# Side-chain preferences of a nanobody designed against CbiX

## The starting interface

The starting design is a 119-residue nanobody modelled against the cobalamin biosynthesis protein CbiX from Oceanospirillum, where it sits across a helix and the neighbouring strand.

Target sequence, possibly a single domain: MQQQKKVLVLLAHGSRDPRWQEPFHQLTQQITESQNNPVYLAFMELCSPSLEEVVAQVDSQQYQQLEIIPLFFSAGRHLRHDVPQQIEELARKYPQLSIHLQGPIGLHPKMTQTLTELIQDM

Starting nanobody: QVQLQESGGGLVQSGGSLRLSCAASRNDYRIRVAGWYRQAPGNQRELVASIRYSGDTDYVDSVKGRFTISRDIAENTVYLQMNSLNPEDTAVYYCKGYLLHDLTINAYWGKGTQVTVSS

This is the structural model for those sequences.
Amino acid sequence: MQQQKKVLVLLAHGSRDPRWQEPFHQLTQQITESQNNPVYLAFMELCSPSLEEVVAQVDSQQYQQLEIIPLFFSAGRHLRHDVPQQIEELARKYPQLSIHLQGPIGLHPKMTQTLTELIQDM
Amino acid sequence: QVQLQESGGGLVQSGGSLRLSCAASRNDYRIRVAGWYRQAPGNQRELVASIRYSGDTDYVDSVKGRFTISRDIAENTVYLQMNSLNPEDTAVYYCKGYLLHDLTINAYWGKGTQVTVSS
């Protein structure tokens, strides 16, 4: 089967402060409404759910592909070390899933263009 | 663009040995996690052995003690040493790898290599 059903996971740093978390929950809801793929929000640390907790909820009989989209502006220690280690553990635990890590969304050309335009209007 | 390529398959007598290799076609795509899978005719593809970047390994019970998965980080290559082969090991063997390139990680499959074990 060439087409595989996929799940999207938005990955953010995390915070114990619910006010920090709330914009990410609202963004996740908005993105969910714009497409047919299931969309989850996961945090690297300091609040639930973790990436592992989100992946445990995925119905592996229905979904075979998991796309991780880091909501970061740049690649730091998390993306260069921590996330790859977590993906290695998840790949071992869920061998039926194909897990894909995207580059940080802040480095996407469309993001750069959007920020440029916003700052011009300031 | 980047591909995983298996080699080392062939025809072998029962009790014999084979060594499979799996290499990435580009060195800037670094193997982080790899596994060997096999598929006999009419069956689903099933995991046989896996190895993490740390070197930690896992095996399915039917191959424990007979198969050894290993890697050479410098050569960006994963191996499967298969000893004490029996006809039930006959299958196409596939390599699956998670490759890191430019902050992304994606899963890739090789095209497979045939292993045939005769009586």
């Amino acid at each position: 089967m060439q087409q595989q059903k996929k799940v999207l996971v938005l990955l953010a740093h995390g915070s114990r402060d619910p006010r920090w978390q709330e914009p990410f929950h609202q963004l996740t809801q908005q993105i969910t409404e714009s497409q047919n793929n299931p969309v989850y929000l996961a945090f690297m640390e300091l609040c639930s759910p973790s990436l592992e907790e989100v992946v445990a909820q995925v119905d592996s009989q229905q979904y075979q592909q998991l796309e991780i989209i880091p909501l970061f502006f740049s690649a730091g220690r998390h993306l260069r070390h921590d996330v790859p280690q977590q993906i290695e553990e998840l790949a071992r635990k869920y061998p039926q899933l194909s897990i894909h890590l995207q580059g940080p969304i802040g480095l996407h050309p469309k993001m750069t263009q959007t920020l440029t335009e916003l700052i011009q209007d300031m | 663009q980047v591909q995983l390529q298996e080699s080392g398959g062939g025809l072998v007598q029962s009790g014999g040995s084979l060594r499979l290799s799996c290499a990435a076609s580009r060195n800037d795509y670094r193997i982080r996690v790899a596994g060997w899978y096999r598929q006999a005719p009419g069956n689903q593809r099933e995991l046989v052995a896996s190895i993490r970047y740390s070197g930690d390994t896992d095996y399915v019970d039917s191959v424990k003690g007979r198969f050894t998965i290993s890697r050479d980080i410098a050569e960006n290559t994963v191996y499967l040493q298969m000893n004490s082969l029996n006809p039930e090991d006959t299958a196409v063997y596939y390599c699956k790898g998670y490759l890191l390139h430019d902050l992304t990680i994606n899963a890739y499959w090789g095209k497979g290599t045939q292993v045939t074990v005769s009586s």

Numbering runs sequentially along each chain and does not follow an antibody scheme. Most contacts come from the binder's CDR3, which lies along target residues L97 to Q102 and reaches the helix face bearing P84, I87 and A91. On the same helix, CDR1 meets target E88, while CDR2 meets target E89 and R92.

All structures are computed, and the effects on binding are estimates that no experiment has tested. Each design carries one mutation and is compared with the baseline, the best design up to that point.

## CDR3 between the helix and the strand

The first mutation is Y98F. Binder Y98 rests against target A91 and I99 and hydrogen bonds to the target backbone at L97 and I99. The change is predicted to impair binding, and the model cannot place the variant with confidence. Since phenylalanine keeps the ring and lacks only the hydroxyl, the hydrogen bonds probably matter.

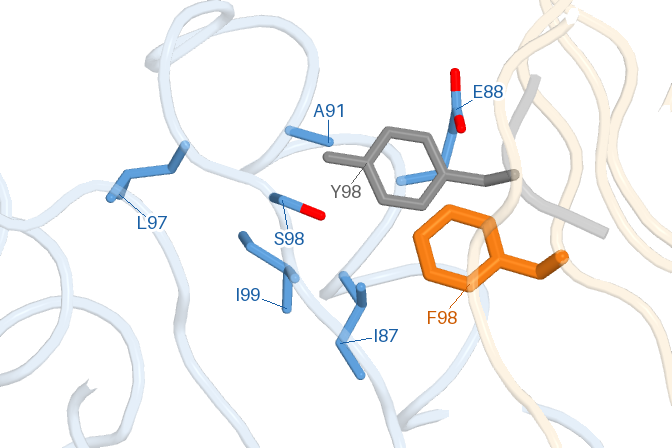
Y98F beside target A91, L97 and I99, with the old side chain in gray, the new one in orange and target residues in blue. Throughout, dashed lines are the polar contacts of just the one model drawn; some don't hold up in repeat predictions, and the text doesn't count them.

Y98E puts an acid in place of the ring that contacts target A91 and I99. This design ranks worse than the baseline and has no reliable docking geometry. A carboxylate cannot donate hydrogen bonds, and its charge is likely costly beside these nonpolar residues.

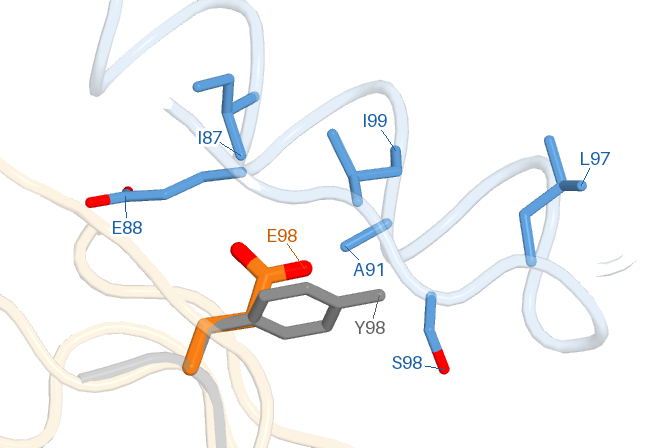
Y98E laid onto the baseline pose, with target E88, A91, L97 and I99.

Y98G removes the whole side chain that reaches target A91, L97 and I99. The predicted effect is negative, and the binder's position becomes uncertain. Glycine presumably leaves a gap at the interface and may also loosen CDR3.

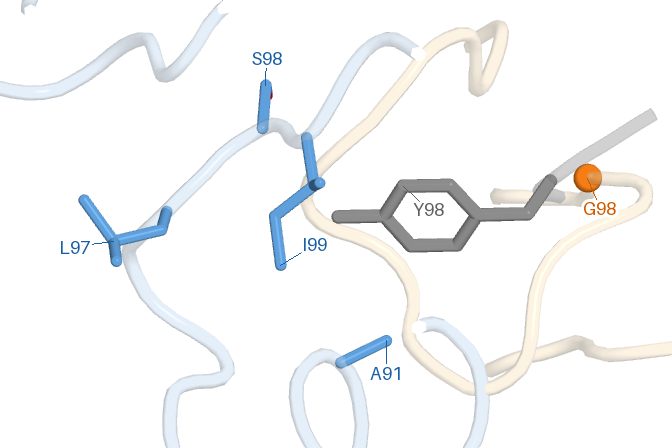
Y98G overlaid on the baseline pose, near target A91, L97 and I99.

With Y98R, a long, positively charged side chain replaces the tyrosine bonded to the backbone of target L97 and I99. The design underperforms in silico, and its contacts cannot be assigned reliably. Arginine can donate hydrogen bonds, but it probably cannot reproduce the way a rigid ring both packs and aims its polar tip.

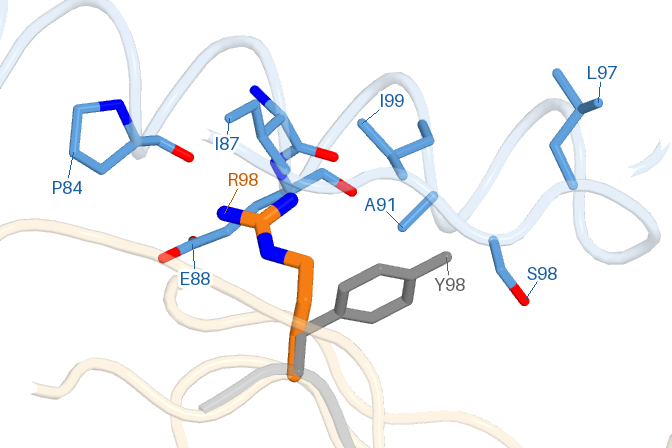
Y98R laid onto the baseline pose, among target I87, E88, A91 and I99.

I105W enlarges a different CDR3 residue. Binder I105 nestles against target P84, I87 and L101, and its backbone hydrogen bonds to that of L101. The modelled interaction gets weaker, with no well-defined complex. The indole may be too large to fit this hydrophobic patch while the backbones stay paired.

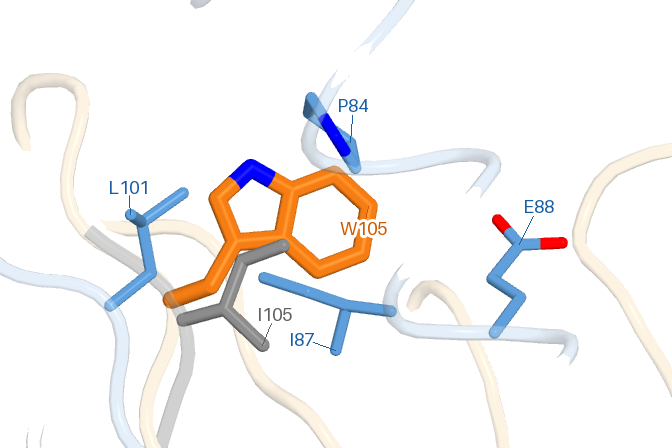
I105W with target P84, I87 and L101.

## The strand surface and the helix flank

N106D turns an amide into an acid of nearly the same shape. Binder N106 lies against target H100 and hydrogen bonds to it. The design ranks about level with the baseline, and the mutation is not carried forward. D106 still touches H100 but loses the hydrogen bond, which suggests that this bond contributes little or that the new charge offsets its loss.

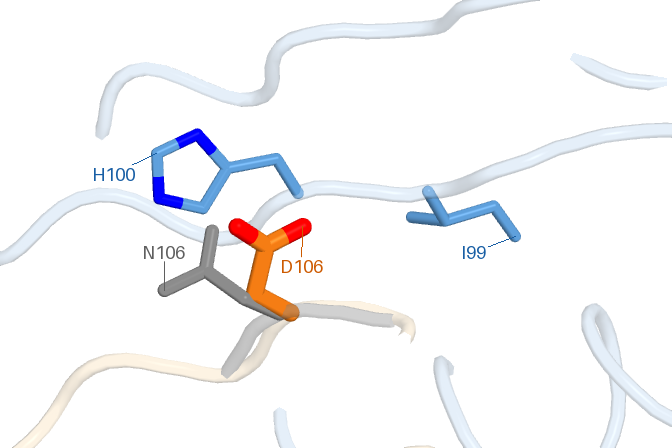
N106D next to target I99 and H100.

In CDR1, R32S shortens an arginine that leans on target E88 and forms a salt bridge with it. The mutation is predicted to impair binding, and no dependable pose emerges. Serine has neither the reach nor the charge of arginine, so loss of the pairing with E88 is the likely cause.

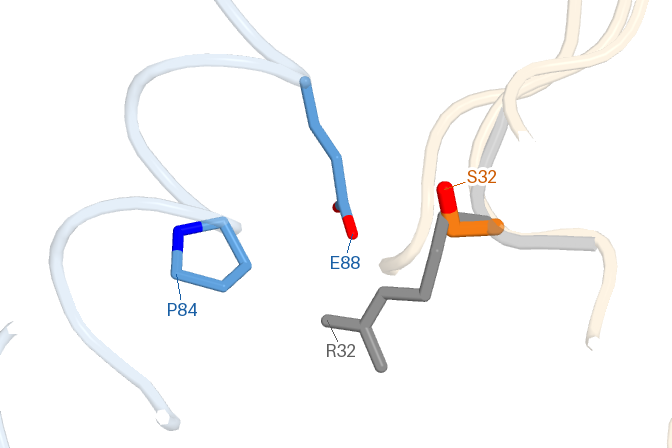
R32S overlaid on the baseline pose, with target P84 and E88.

## CDR3 along the hydrophobic patch and strand edge

I105A trims the binder side chain touching target P84, I87 and L101 to a methyl group. The design ranks worse, and its orientation on the target is unresolved. Alanine can in principle make the same backbone hydrogen bond, so the result points to a need for side-chain packing as well.

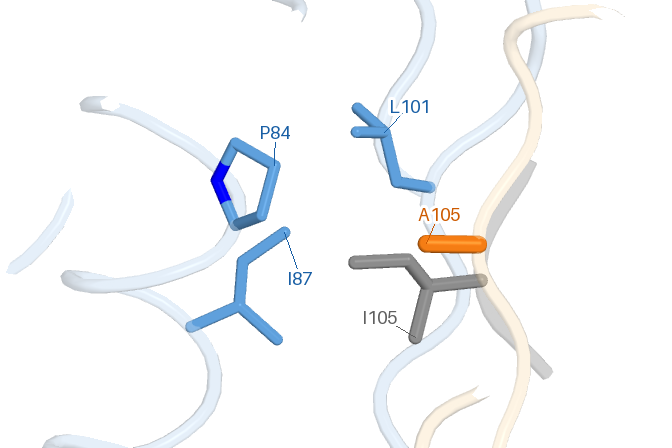
I105A facing target P84, I87 and L101.

Y98T keeps a hydroxyl but removes the ring that lies on target A91 and I99. The modelled interaction weakens, leaving no trustworthy set of contacts. Threonine is probably too short to bring its hydroxyl to the target backbone.

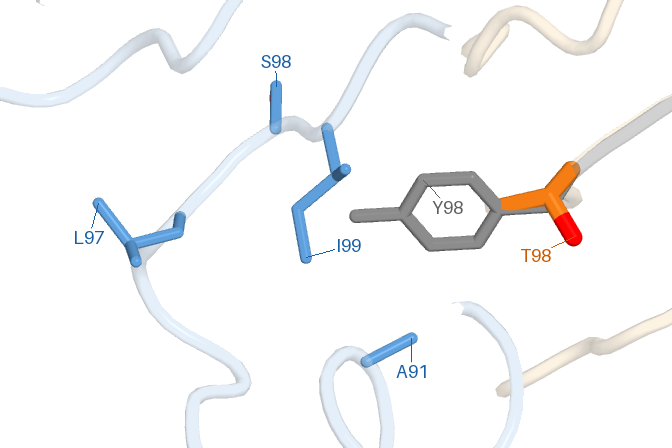
Y98T laid onto the baseline pose, beside target A91, L97 and I99.

I105R introduces a charge where the binder's isoleucine meets target P84, I87 and L101. Its predicted effect is negative, and the model does not settle on a convincing complex. These nonpolar neighbours likely offer little compensation for stripping water from a guanidinium group.

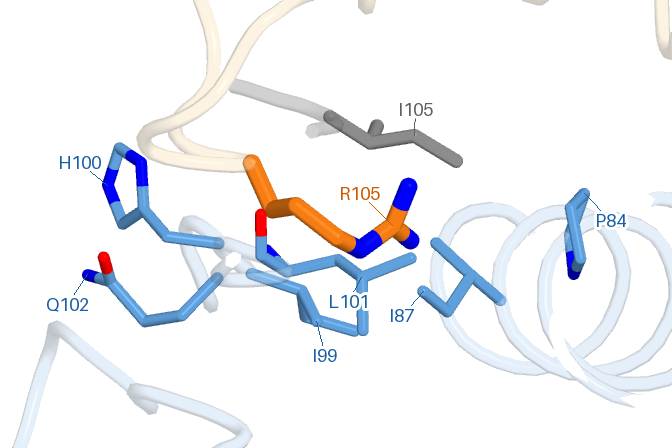
I105R overlaid on the baseline pose, among target P84, I87, I99 and L101.

Y98N substitutes a small amide for the phenol that bonds to the backbone of target L97 and I99. This design underperforms the baseline in silico and cannot be positioned reliably. Asparagine often bonds well to backbone groups, but here it seems to lack the necessary length and packing surface.

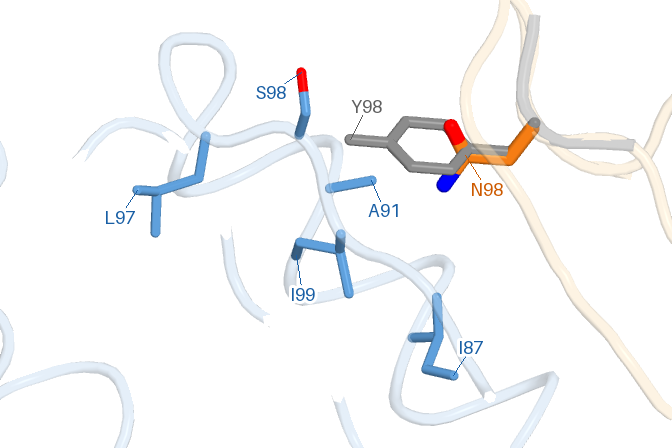
Y98N with target I87, A91, L97 and I99.

A107L adds bulk to a binder alanine that touches target S98. The design ranks worse, with an uncertain binding mode. One plausible reading is that CDR3 runs too close to the target strand here to accommodate leucine.

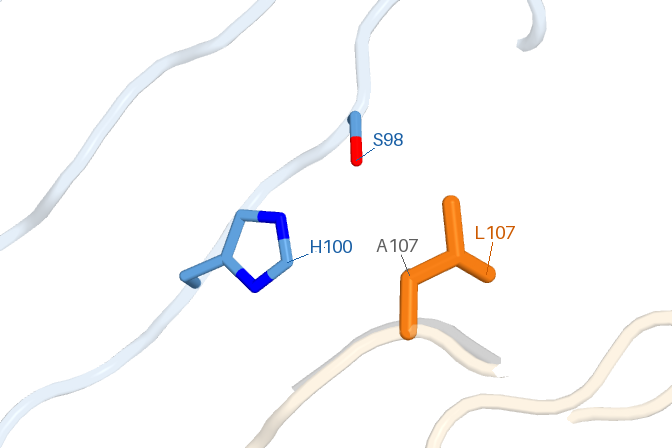
A107L near target S98 and H100.

Y98K places a flexible chain with a terminal amine where the tyrosine contacts target A91, L97 and I99. It is predicted to impair binding, and no credible arrangement of the complex results. Lysine probably loses the ring's packing while bringing charge into a partly nonpolar site. The starting design remains the baseline.

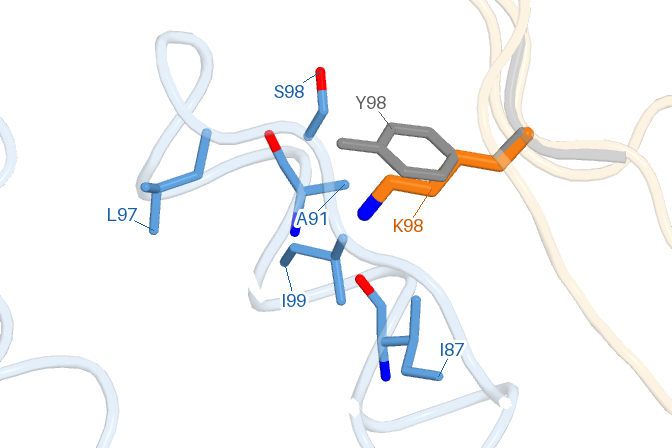
Y98K laid onto the baseline pose, with target I87, A91, L97 and I99.

## CDR2 at the charged end of the helix

R52T exchanges a long, basic side chain for a short, neutral one. Binder R52 forms a salt bridge with target E89 and also lies against target R92, close to its positive charge. The design outperforms the baseline in silico by a wide margin, and R52T is carried forward in the new baseline.

T52 only grazes R92, and the salt bridge to E89 is gone. The likely explanation is that repulsion or crowding between the arginines costs more than the salt bridge returns. Because threonine itself makes so little contact, the predicted gain seems to come mainly from removing arginine, although no other replacement is tested here.

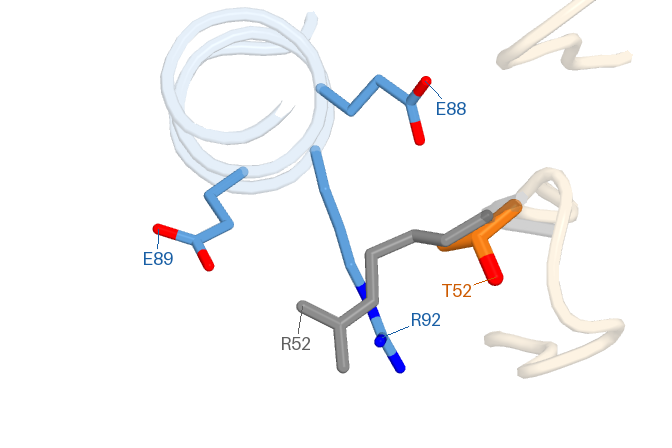
R52T beside target E88, E89 and R92.

## CDR3 and the target backbone

On the baseline containing T52, A107G removes a methyl group. In this model binder A107 touches target S98, and its backbone hydrogen bonds to target H100. The predicted effect is strongly negative, and the pose is no longer well determined. Lost packing and a more flexible backbone may both contribute. Taken with A107L, this suggests that the position suits a small side chain over either a large one or none.

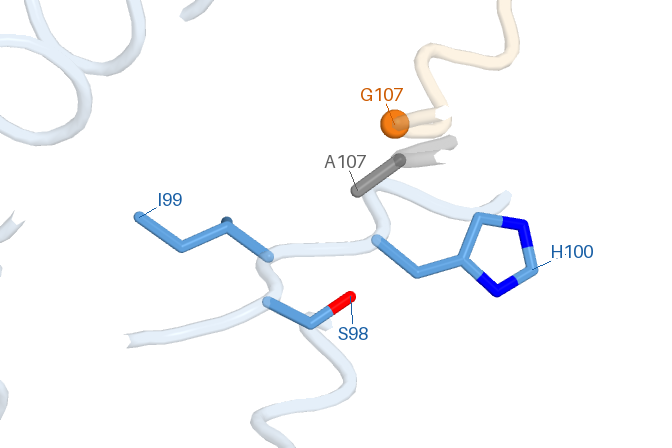
A107G along target S98, I99 and H100.

I105W is now combined with T52, replacing an isoleucine that still contacts target P84, I87 and L101. The design ranks far worse than the baseline and again yields no reliable complex. With tryptophan, alanine and arginine all disfavoured, the patch appears to select for both moderate size and nonpolar character.

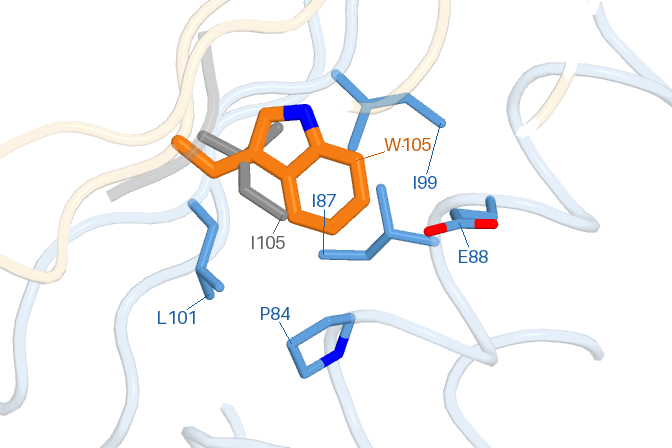
I105W among target P84, I87, E88, I99 and L101.

Y98R also recurs on this baseline, where the tyrosine retains its contacts with target A91, L97 and I99. The modelled interaction gets much weaker, and the new contacts remain undetermined. The change in CDR2 apparently does not relieve the dependence on tyrosine's ring and hydroxyl.

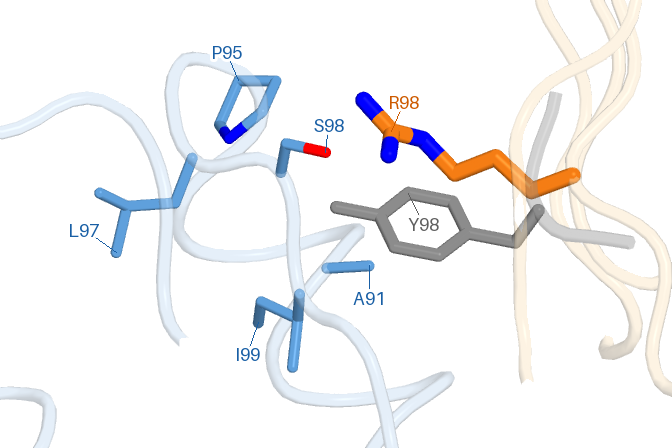
Y98R with target A91, P95, L97 and I99.

## CDR3 beside the target loops

L103F puts an aromatic ring in place of the binder leucine that rests on target A75, R80 and P104. The mutation is predicted to improve binding and joins R52T in the baseline.

F103 touches the same target residues, and its broader, flatter surface may fit better against the proline ring and the arginine side chain. Contacts also shift elsewhere. Binder Y98 now reaches target I87, binder I105 reaches target E88, and binder A107 gains a backbone-to-backbone hydrogen bond with target I99, while binder T104 loses contact with target Q102. Part of the predicted benefit may therefore come from CDR3 settling differently along the strand.

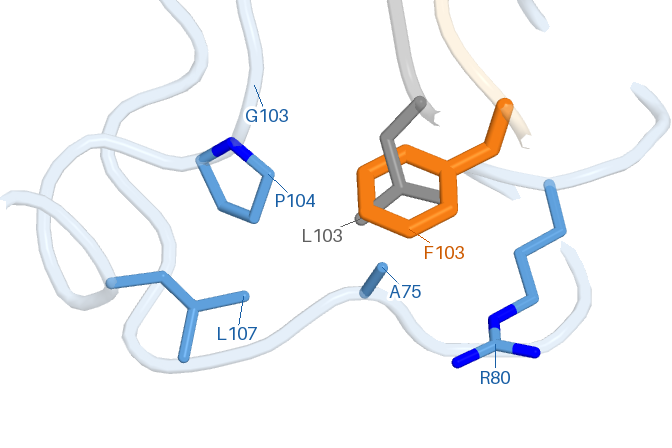
L103F surrounded by target A75, R80, P104 and L107.

## The whole interface

The best design overall carries R52T and L103F. It ranks far better than the starting design, and its interface is predicted with confidence.

Final nanobody: QVQLQESGGGLVQSGGSLRLSCAASRNDYRIRVAGWYRQAPGNQRELVASITYSGDTDYVDSVKGRFTISRDIAENTVYLQMNSLNPEDTAVYYCKGYLLHDFTINAYWGKGTQVTVSS

In this model, binder T52 rests against target R92, which also forms a salt bridge with binder D56. The binder's framework contributes at the target loop containing P95, where Y37 hydrogen bonds to the backbone and L47 lies against the proline. Binder K96 bonds to the backbone of target P95 and L97. No mutation tests D56, Y37, L47 or K96, so their individual importance is unknown.

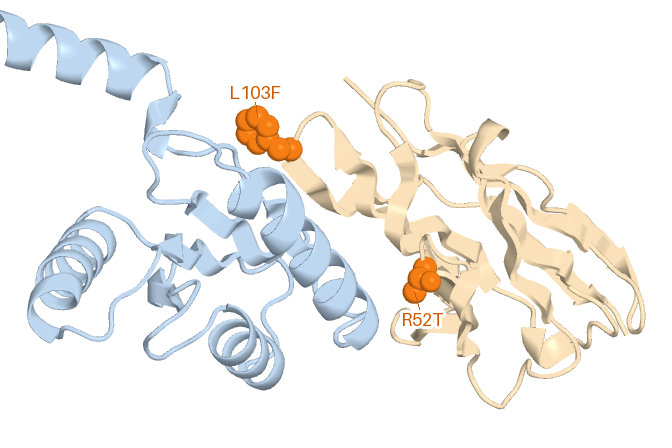
The final complex, with the target in pale blue, the binder in pale orange and the side chains changed by R52T and L103F as orange spheres.

The predictions favour a binder whose CDR3 pairs with the target backbone at I99 and L101 while filling the nonpolar surface between strand and helix. Binder position 98 calls for tyrosine, which combines ring packing with hydrogen bonding, and even phenylalanine falls short. Position 105 favours a medium-sized hydrophobic residue such as isoleucine, position 107 favours alanine, and position 103 does better with phenylalanine than with leucine. Position 106 accepts either asparagine or aspartate.

Along the helix, the models favour arginine at binder position 32, opposite target E88, and a short, neutral residue such as threonine at binder position 52, beside target R92. They argue against charge at binder positions 98 and 105, against markedly enlarging or shrinking the side chains at 105 and 107, and against placing an arginine next to target R92, even when it offers a salt bridge to E89.